# Self-Test: What Makes a Nanobody Fit a PilZ Domain?

The target is a PilZ domain protein from the bacterium *Lacipirellula limnantheis*; many PilZ domains bind the signalling molecule cyclic di-GMP. The binder is a nanobody, a single antibody domain that usually grips its target with three loops, CDR1 to CDR3. Every structure here is modelled and every gain or loss in binding is a computer's prediction, not a laboratory measurement.

Both chains are numbered sequentially from their first residue, so the nanobody numbers do not follow an antibody scheme.

Target sequence: MLGLSAQANVISSAWEAADERTAMPPSAMGSFFAAMGATPRCAVSRRSFHRYYMRSRALLIQGERVYAVYTTDVSRHGVGFLAPRQLLPHERWTLQMFSGAKYEVLIKRCRRQSNQCFACGGRFTPASAPTAPSASLP

Starting nanobody sequence: QVQLVESGGGLVQSGDSLRLSCTASGRLSSIGLLGWYRQAPGKRRELVADIFDFGLTNYADSVKGRFTISRDNTKDTVYLQMNSLKPEDTAVYYCNAARLNSGADYWGKGTQVTVSS

Structure prediction before any mutation:
Amino acid sequence: MLGLSAQANVISSAWEAADERTAMPPSAMGSFFAAMGATPRCAVSRRSFHRYYMRSRALLIQGERVYAVYTTDVSRHGVGFLAPRQLLPHERWTLQMFSGAKYEVLIKRCRRQSNQCFACGGRFTPASAPTAPSASLP
Amino acid sequence: QVQLVESGGGLVQSGDSLRLSCTASGRLSSIGLLGWYRQAPGKRRELVADIFDFGLTNYADSVKGRFTISRDNTKDTVYLQMNSLKPEDTAVYYCNAARLNSGADYWGKGTQVTVSS
Repeated sequence: MLGLSAQANVISSAWEAADERTAMPPSAMGSFFAAMGATPRCAVSRRSFHRYYMRSRALLIQGERVYAVYTTDVSRHGVGFLAPRQLLPHERWTLQMFSGAKYEVLIKRCRRQSNQCFACGGRFTPASAPTAPSASLP
Repeated sequence: QVQLVESGGGLVQSGDSLRLSCTASGRLSSIGLLGWYRQAPGKRRELVADIFDFGLTNYADSVKGRFTISRDNTKDTVYLQMNSLKPEDTAVYYCNAARLNSGADYWGKGTQVTVSS
């Protein structure tokens, strides 16, 4: 079993070798990673739970497909992130943090921001049981 | 199922420190989000601090710089170190555990913290 620093190195290598990687304008990179704390509340917020900035690299994995993404925010119910291509609602993906933690995420929204940059949101879901393979057939 | 038991509350003077502990009957390593909430008389329960299993910590503005949340998964315990206590911190403090992937939510019974001037 890998320690945290060894896991981070493996994940960082996978991030650099991902099938596609999110493109973010270089001028935005510094301010992106500086955002911290609770996100502003929108006028239609249900106020269920706090949502916080979480600005880091992560992997988005489905079968053999691996995308390099940037997380944007998190709550107890879900996560926001920037992805390199459009994701469809109800798709299921594994989000792996550089800590090594993995979460199954159900896609709820995805909006193009710029070339190779889509702002996505998903909800955490229970992990699928291995006895129910979903997309192994044509 | 997770049962949570808080301890460490009490009566203290303004400026004192207290450390709250919350011990779980189950393994905390499987809990994605742990937090401390407080409820003063006549007020709604409010988030004080929480900590995700991947390390992100968050604090209410009123306690930033004074309170520190931490977790020790080997002891199945989450802590709230409260420094520079004020009378406004007087409340019942509740431990909360939430599983991110299932939405399951567990609460402790609470521990009273009273800060006199």

In the starting model, CDR2 covers much of the site. Binder F54 sits among target M54, V74, M97 and Y103, F52 lies against target V74 and S75, and L56 touches target M54. D50 and D53 hydrogen-bond to target Y52 and Y103, while N58 also rests on Y52. From CDR3, L100 reaches target R76, Y103 and F124, N101 meets T125, and D105 forms a salt bridge with R76. Framework residue L47 adds a contact with target H50.

Each design below changes the working design, meaning the one with the best predicted affinity so far. Try to guess each outcome before reading the answer.

## 1. F54I + L56G + D105N

Q: Two CDR2 side chains shrink and a CDR3 acid becomes its neutral relative. What do F54I, L56G and D105N do together?

A: Predicted affinity falls sharply, and the working design stays as it was. F54 had filled a greasy patch formed by target M54, V74, M97 and Y103, L56 had touched M54, and D105 had paired with R76. The model no longer places any of the three replacements reliably. A likely reason is the combined loss of greasy surface and of a negative charge facing R76, but the shares cannot be separated.

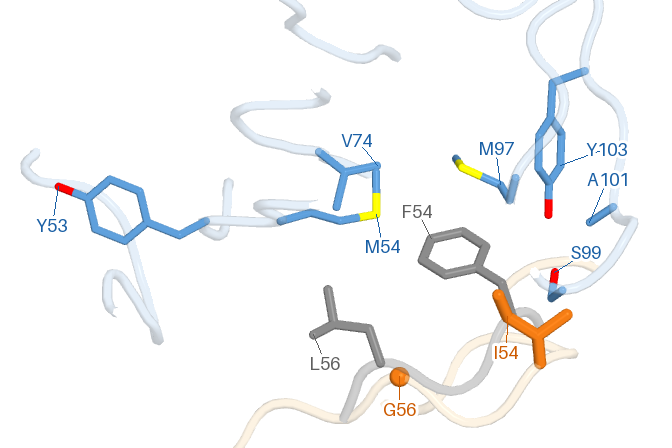
Close-up of F54I and L56G laid onto the earlier design's pose, old side chains gray, new ones orange and target residues blue, including M54, V74, M97 and Y103. The close-ups each come from a single predicted structure, whose polar contacts are dashed; the discussion ignores those that don't recur across predictions.

## 2. R99N + N101R

Q: In CDR3, an arginine leaves position 99 and another appears at 101. How does R99N + N101R fare?

A: Predicted affinity rises by a large margin, so this becomes the working design. Position 99 has no steady target contact before or after. At 101, asparagine had rested on target T125; arginine instead lies against Y103 and hydrogen-bonds to the backbone of K102. That new polar contact may help, though the pair was tested together and the credit cannot be divided.

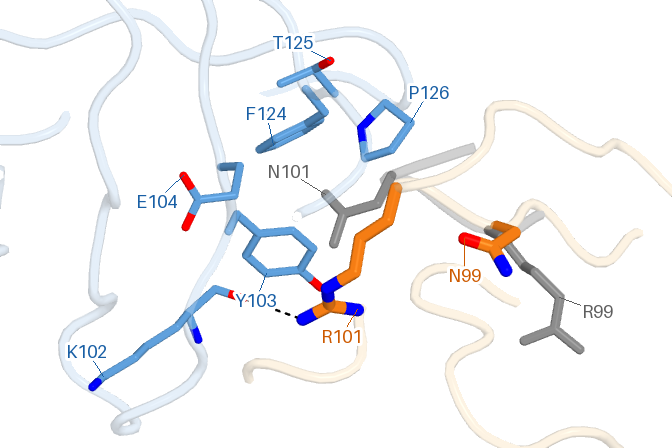
Close-up of N101R and R99N with target residues including K102, Y103 and T125.

## 3. L100V

Q: CDR3 residue L100 touches target R76, Y103 and F124. What happens when L100V trims it slightly?

A: Predicted affinity drops a long way, and the working design is kept. Valine still touches the same three target residues, so the list of contacts does not explain the loss. Valine is smaller than leucine, and it may simply fill the space less well.

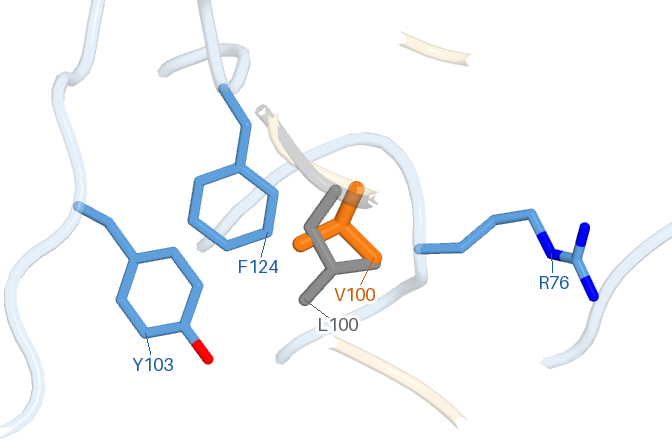
Close-up of L100V with target residues R76, Y103 and F124.

## 4. L56V + L100F

Q: Now L56V trims a CDR2 side chain while L100F puts an aromatic ring in CDR3. Does the exchange pay?

A: It does not: predicted affinity falls heavily and the design is set aside. L56 had touched target M54, and L100 had covered R76, Y103 and F124; neither new side chain is placed reliably. Phenylalanine is greasy but bulkier and more rigid than leucine, so it may fit poorly at 100. L56V could equally be responsible.

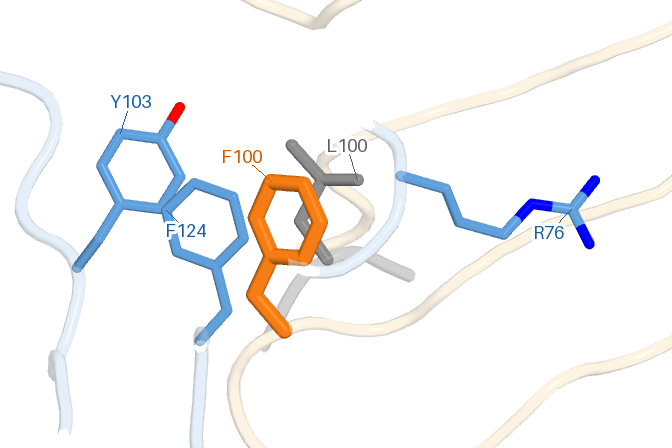
Close-up of L100F with target residues R76, Y103 and F124.

## 5. F52H

Q: In the working design, F52 in CDR2 lies against target Y52, V74 and S75. What follows from F52H?

A: Predicted affinity falls far, so phenylalanine stays. Histidine keeps only a faint touch on V74. The damage also spreads: L47 loses target H50, and D50 loses its hydrogen bond and its contact with target Y52. Histidine is aromatic too, but more polar, which probably suits this greasy contact less.

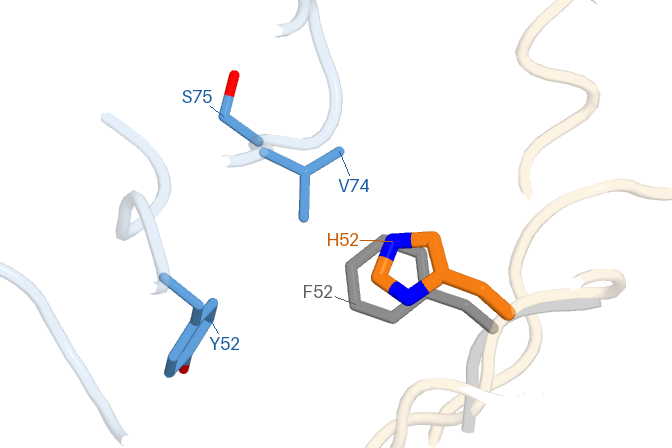
Close-up of F52H with target residues Y52, V74 and S75.

## 6. F54S

Q: F54 is surrounded by target M54, V74, M97 and Y103. What does F54S, tested alone, reveal?

A: Predicted affinity drops steeply, and the working design does not change. The small, polar serine has no dependable position in the model. It offers little greasy surface to this patch, a plausible reason for the loss, and here no other mutation shares the blame.

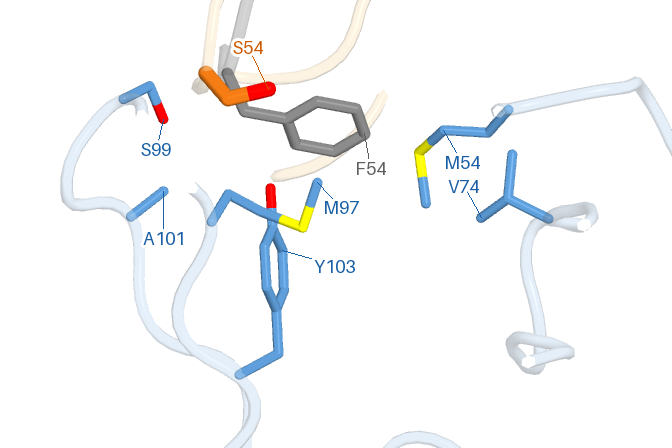
Close-up of F54S with target residues including M54, V74, M97 and Y103.

## 7. L100M

Q: Back at position 100, L100M swaps one greasy side chain for a longer, more flexible one. Up or down?

A: Up: predicted affinity rises, and the methionine version becomes the working design. The contacts are the same as leucine's, namely target R76, Y103 and F124, so they do not show where the gain comes from. Methionine's length and flexibility may let it settle better among them.

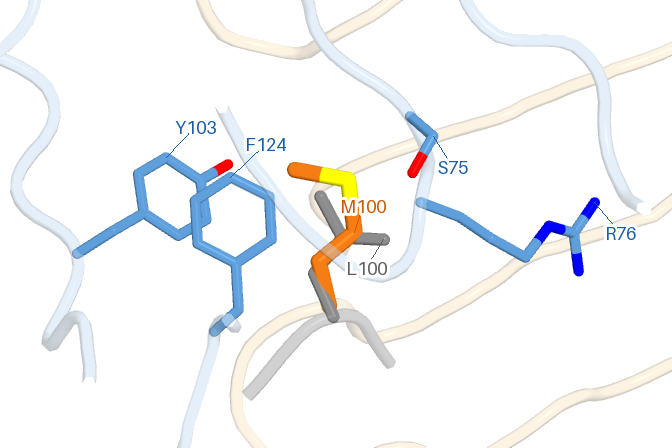
Close-up of L100M with target residues S75, R76, Y103 and F124.

## 8. L33W + T57W + M100D

Q: Two tryptophans arrive, L33W in CDR1 and T57W in CDR2, while M100D places an acid in CDR3. What is the result?

A: Predicted affinity falls drastically, and the design is dropped. L33 had rested on target R76, T57 had only grazed M1, and M100 had covered R76, Y103 and F124. None of the replacements has a trustworthy position. Aspartate could in principle attract R76, but it gives up methionine's greasy surface; the two bulky tryptophans may matter as much.

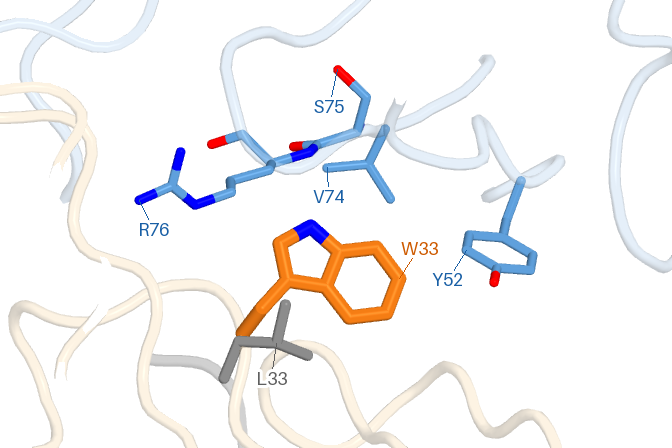
Close-up of L33W with target residues Y52, V74, S75 and R76.

## 9. R101L

Q: R101 hydrogen-bonds to the backbone of target K102 and lies against Y103. Can the greasy leucine of R101L stand in?

A: Apparently not, as predicted affinity falls severely and arginine remains. Leucine contacts target T125 instead, and the whole binder shifts in the model. Leucine cannot make the side-chain hydrogen bond, which may contribute to the loss.

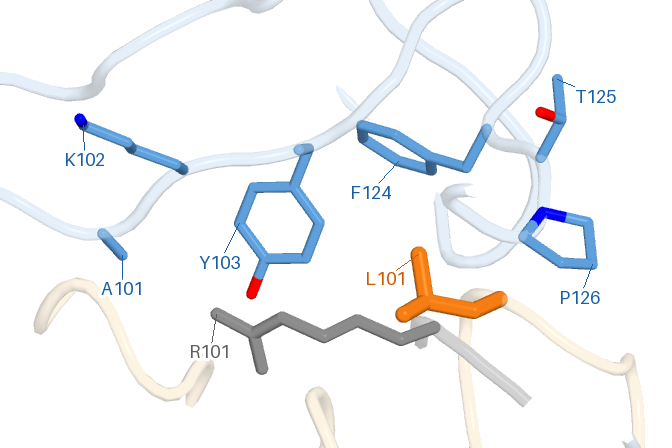
Close-up of R101L with target residues including K102, Y103 and T125.

## 10. F54R + N58Y

Q: CDR2 gains a positive charge through F54R and an aromatic ring through N58Y. Does the working design benefit?

A: Predicted affinity falls by a wide margin, so both changes are discarded. F54 had filled the patch around target M54, V74, M97 and Y103, and N58 had touched target Y52; neither replacement is modelled with confidence. A charged arginine is a poor match for such greasy surroundings, although N58Y may also play a part.

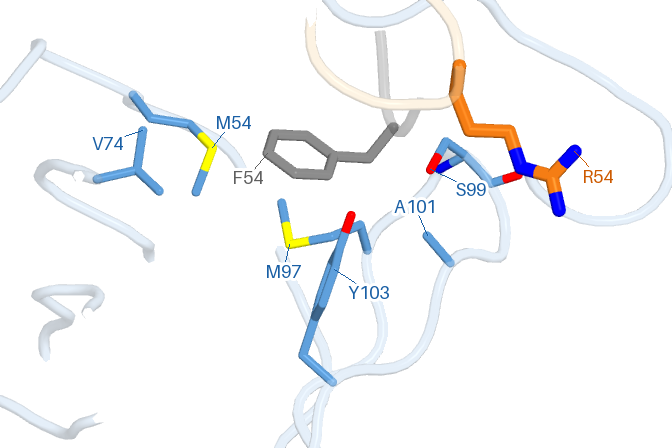
Close-up of F54R with target residues including M54, V74, M97 and Y103.

## 11. F52P

Q: F52P removes the ring that touches target Y52, V74 and S75. How costly is it?

A: Very costly: predicted affinity plunges, and F52 is retained. The model finds no reliable place for proline. Proline lacks the aromatic surface and also stiffens the backbone, so either effect could be at work.

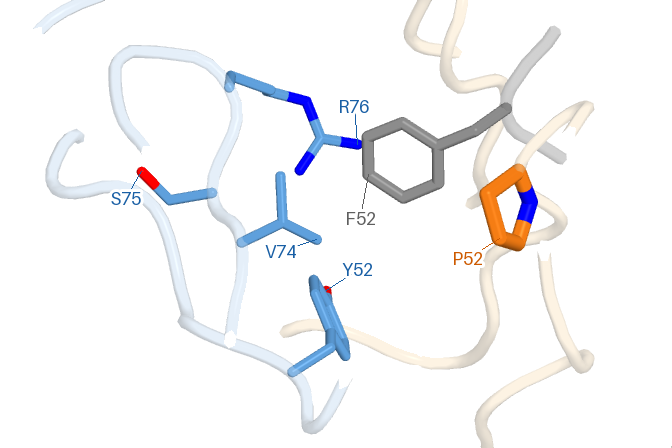
Close-up of F52P with target residues Y52, V74, S75 and R76.

## 12. F54Y + T57P + N58T

Q: F54Y keeps the ring and adds a hydroxyl, while T57P and N58T alter the same loop. Is that gentle enough?

A: No. Predicted affinity falls greatly, leaving the working design in place. The contacts of F54 with its greasy patch and of N58 with target Y52 are no longer reliably modelled, nor is T57's faint touch on M1. The added hydroxyl may be unwelcome in the patch, but proline's stiffness could also disturb the loop.

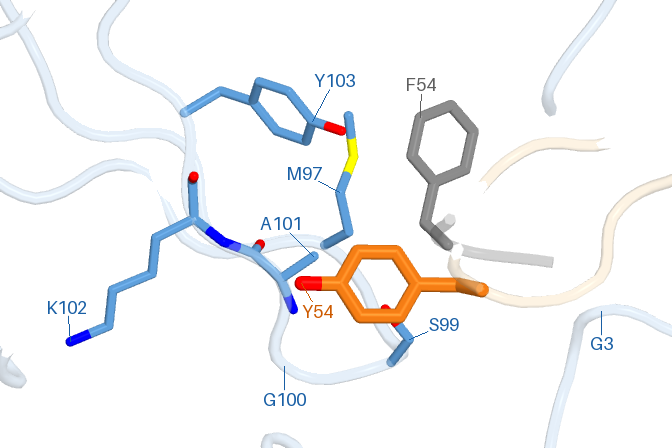
Close-up of F54Y laid onto the earlier design's pose, with target residues including M97, A101 and Y103.

## 13. G32W + L33Y + F54Y

Q: F54Y returns, this time beside two large aromatic residues in CDR1, G32W and L33Y. What changes?

A: Predicted affinity again falls strongly, and none of the three is kept. G32 had only brushed target Y103, L33 had rested on R76, and F54 had filled its patch; all three new side chains lack a dependable position. Extra bulk in CDR1 is one possible cause, but this set cannot isolate it from F54Y.

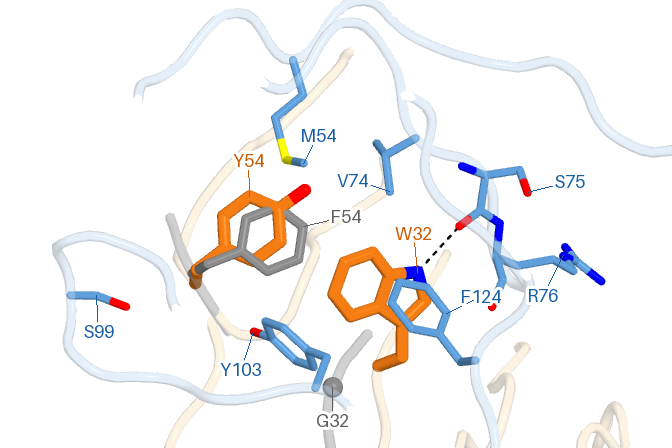
Close-up of F54Y and G32W with target residues including M54, V74, R76 and Y103.

## 14. G55H

Q: G55 in CDR2 makes only a slight contact with target L4. Is there room for the histidine of G55H?

A: The prediction says no: affinity falls far, and glycine stays. Histidine is not placed confidently. Glycine has no side chain beyond a hydrogen, so the added bulk may be hard to accommodate, even where the original contact was weak.

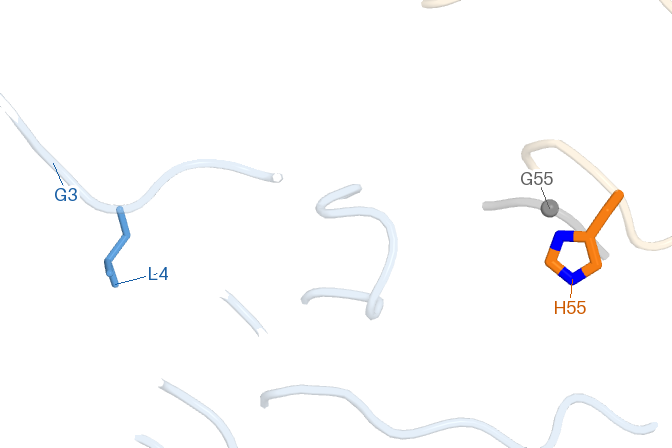
Close-up of G55H with target residues G3 and L4.

## 15. S102N

Q: S102 in CDR3 lightly touches target P126. Does the slightly larger S102N matter?

A: Hardly at all. Predicted affinity is essentially unchanged, and the working design keeps its serine. Asparagine makes the same light touch on P126. Both side chains are small and polar, which fits the flat result.

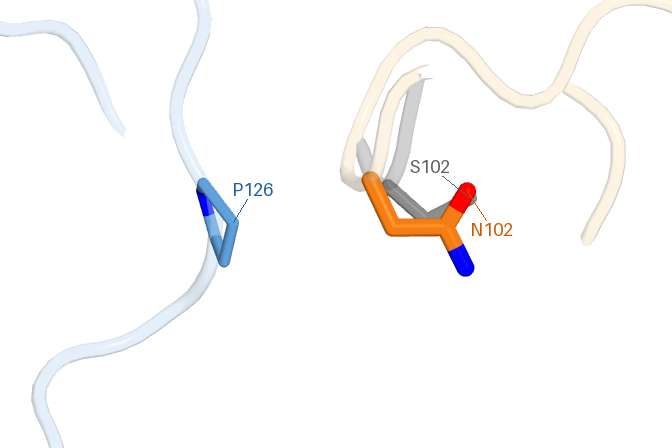
Close-up of S102N with target residue P126.

## 16. D50E + N58G + R101S

Q: D50E lengthens an acid, while N58G and R101S trim two side chains. What becomes of predicted affinity?

A: It rises, and this becomes the working design. E50 keeps the hydrogen bond and contact with target Y52. G58 barely meets Y52, but L56 now rests on it. S101 gives up arginine's hydrogen bond for light touches on Y103, F124, T125 and P126, and N96 loses a hydrogen bond to R76. The gain thus comes despite lost contacts; a better fit around Y52 may help, but no single mutation can claim it.

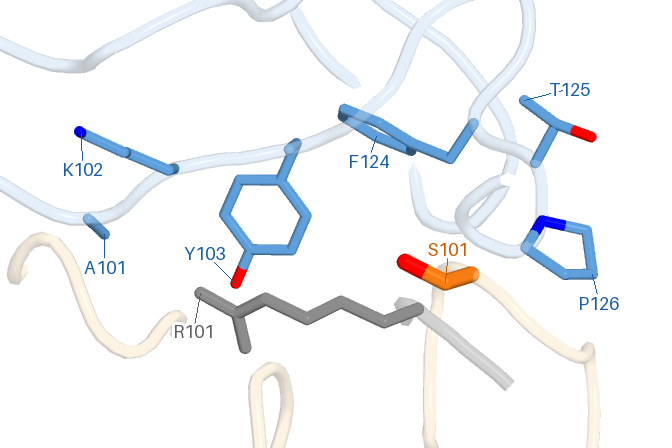
Close-up of R101S with target residues including K102, Y103, F124 and T125.

## The best design, and what this target wants

The design from question 16 is the overall best, with predicted affinity far above the start. It differs from the starting nanobody by D50E, N58G, R99N, L100M and N101S.

Final nanobody sequence: QVQLVESGGGLVQSGDSLRLSCTASGRLSSIGLLGWYRQAPGKRRELVAEIFDFGLTGYADSVKGRFTISRDNTKDTVYLQMNSLKPEDTAVYYCNAANMSSGADYWGKGTQVTVSS

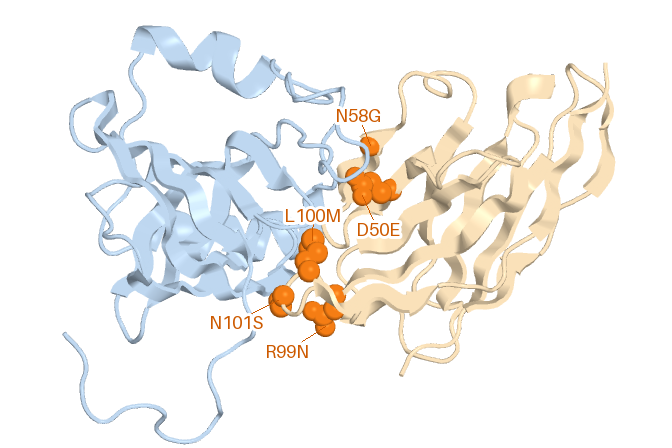
The whole final complex, target pale blue and binder pale orange, with the side chains that differ from the start as orange spheres.

The predictions favor a greasy, aromatic centre in CDR2. Phenylalanine at 54 suits the patch of target M54, V74, M97 and Y103: serine alone is costly, and isoleucine, arginine and tyrosine all appear in losing combinations. Phenylalanine at 52 suits target Y52, V74 and S75, where histidine and proline each fail alone.

At 100, facing target R76, Y103 and F124, a long, flexible, greasy side chain does best. Methionine beats leucine and valine falls short, while phenylalanine and aspartate are doubtful, having been tested only in company.

Around this core, acids suit their partners: E50 with target Y52, D53 with Y103, and D105 with R76. D53 was never varied, and D105N was tried only alongside other changes. Position 101 seems to tolerate arginine or serine, but leucine alone is harmful. Keep glycine at 55, and treat added bulk at 32 and 33 with caution. One open question is binder R44, which sits near target R46 with the same charge and was never changed.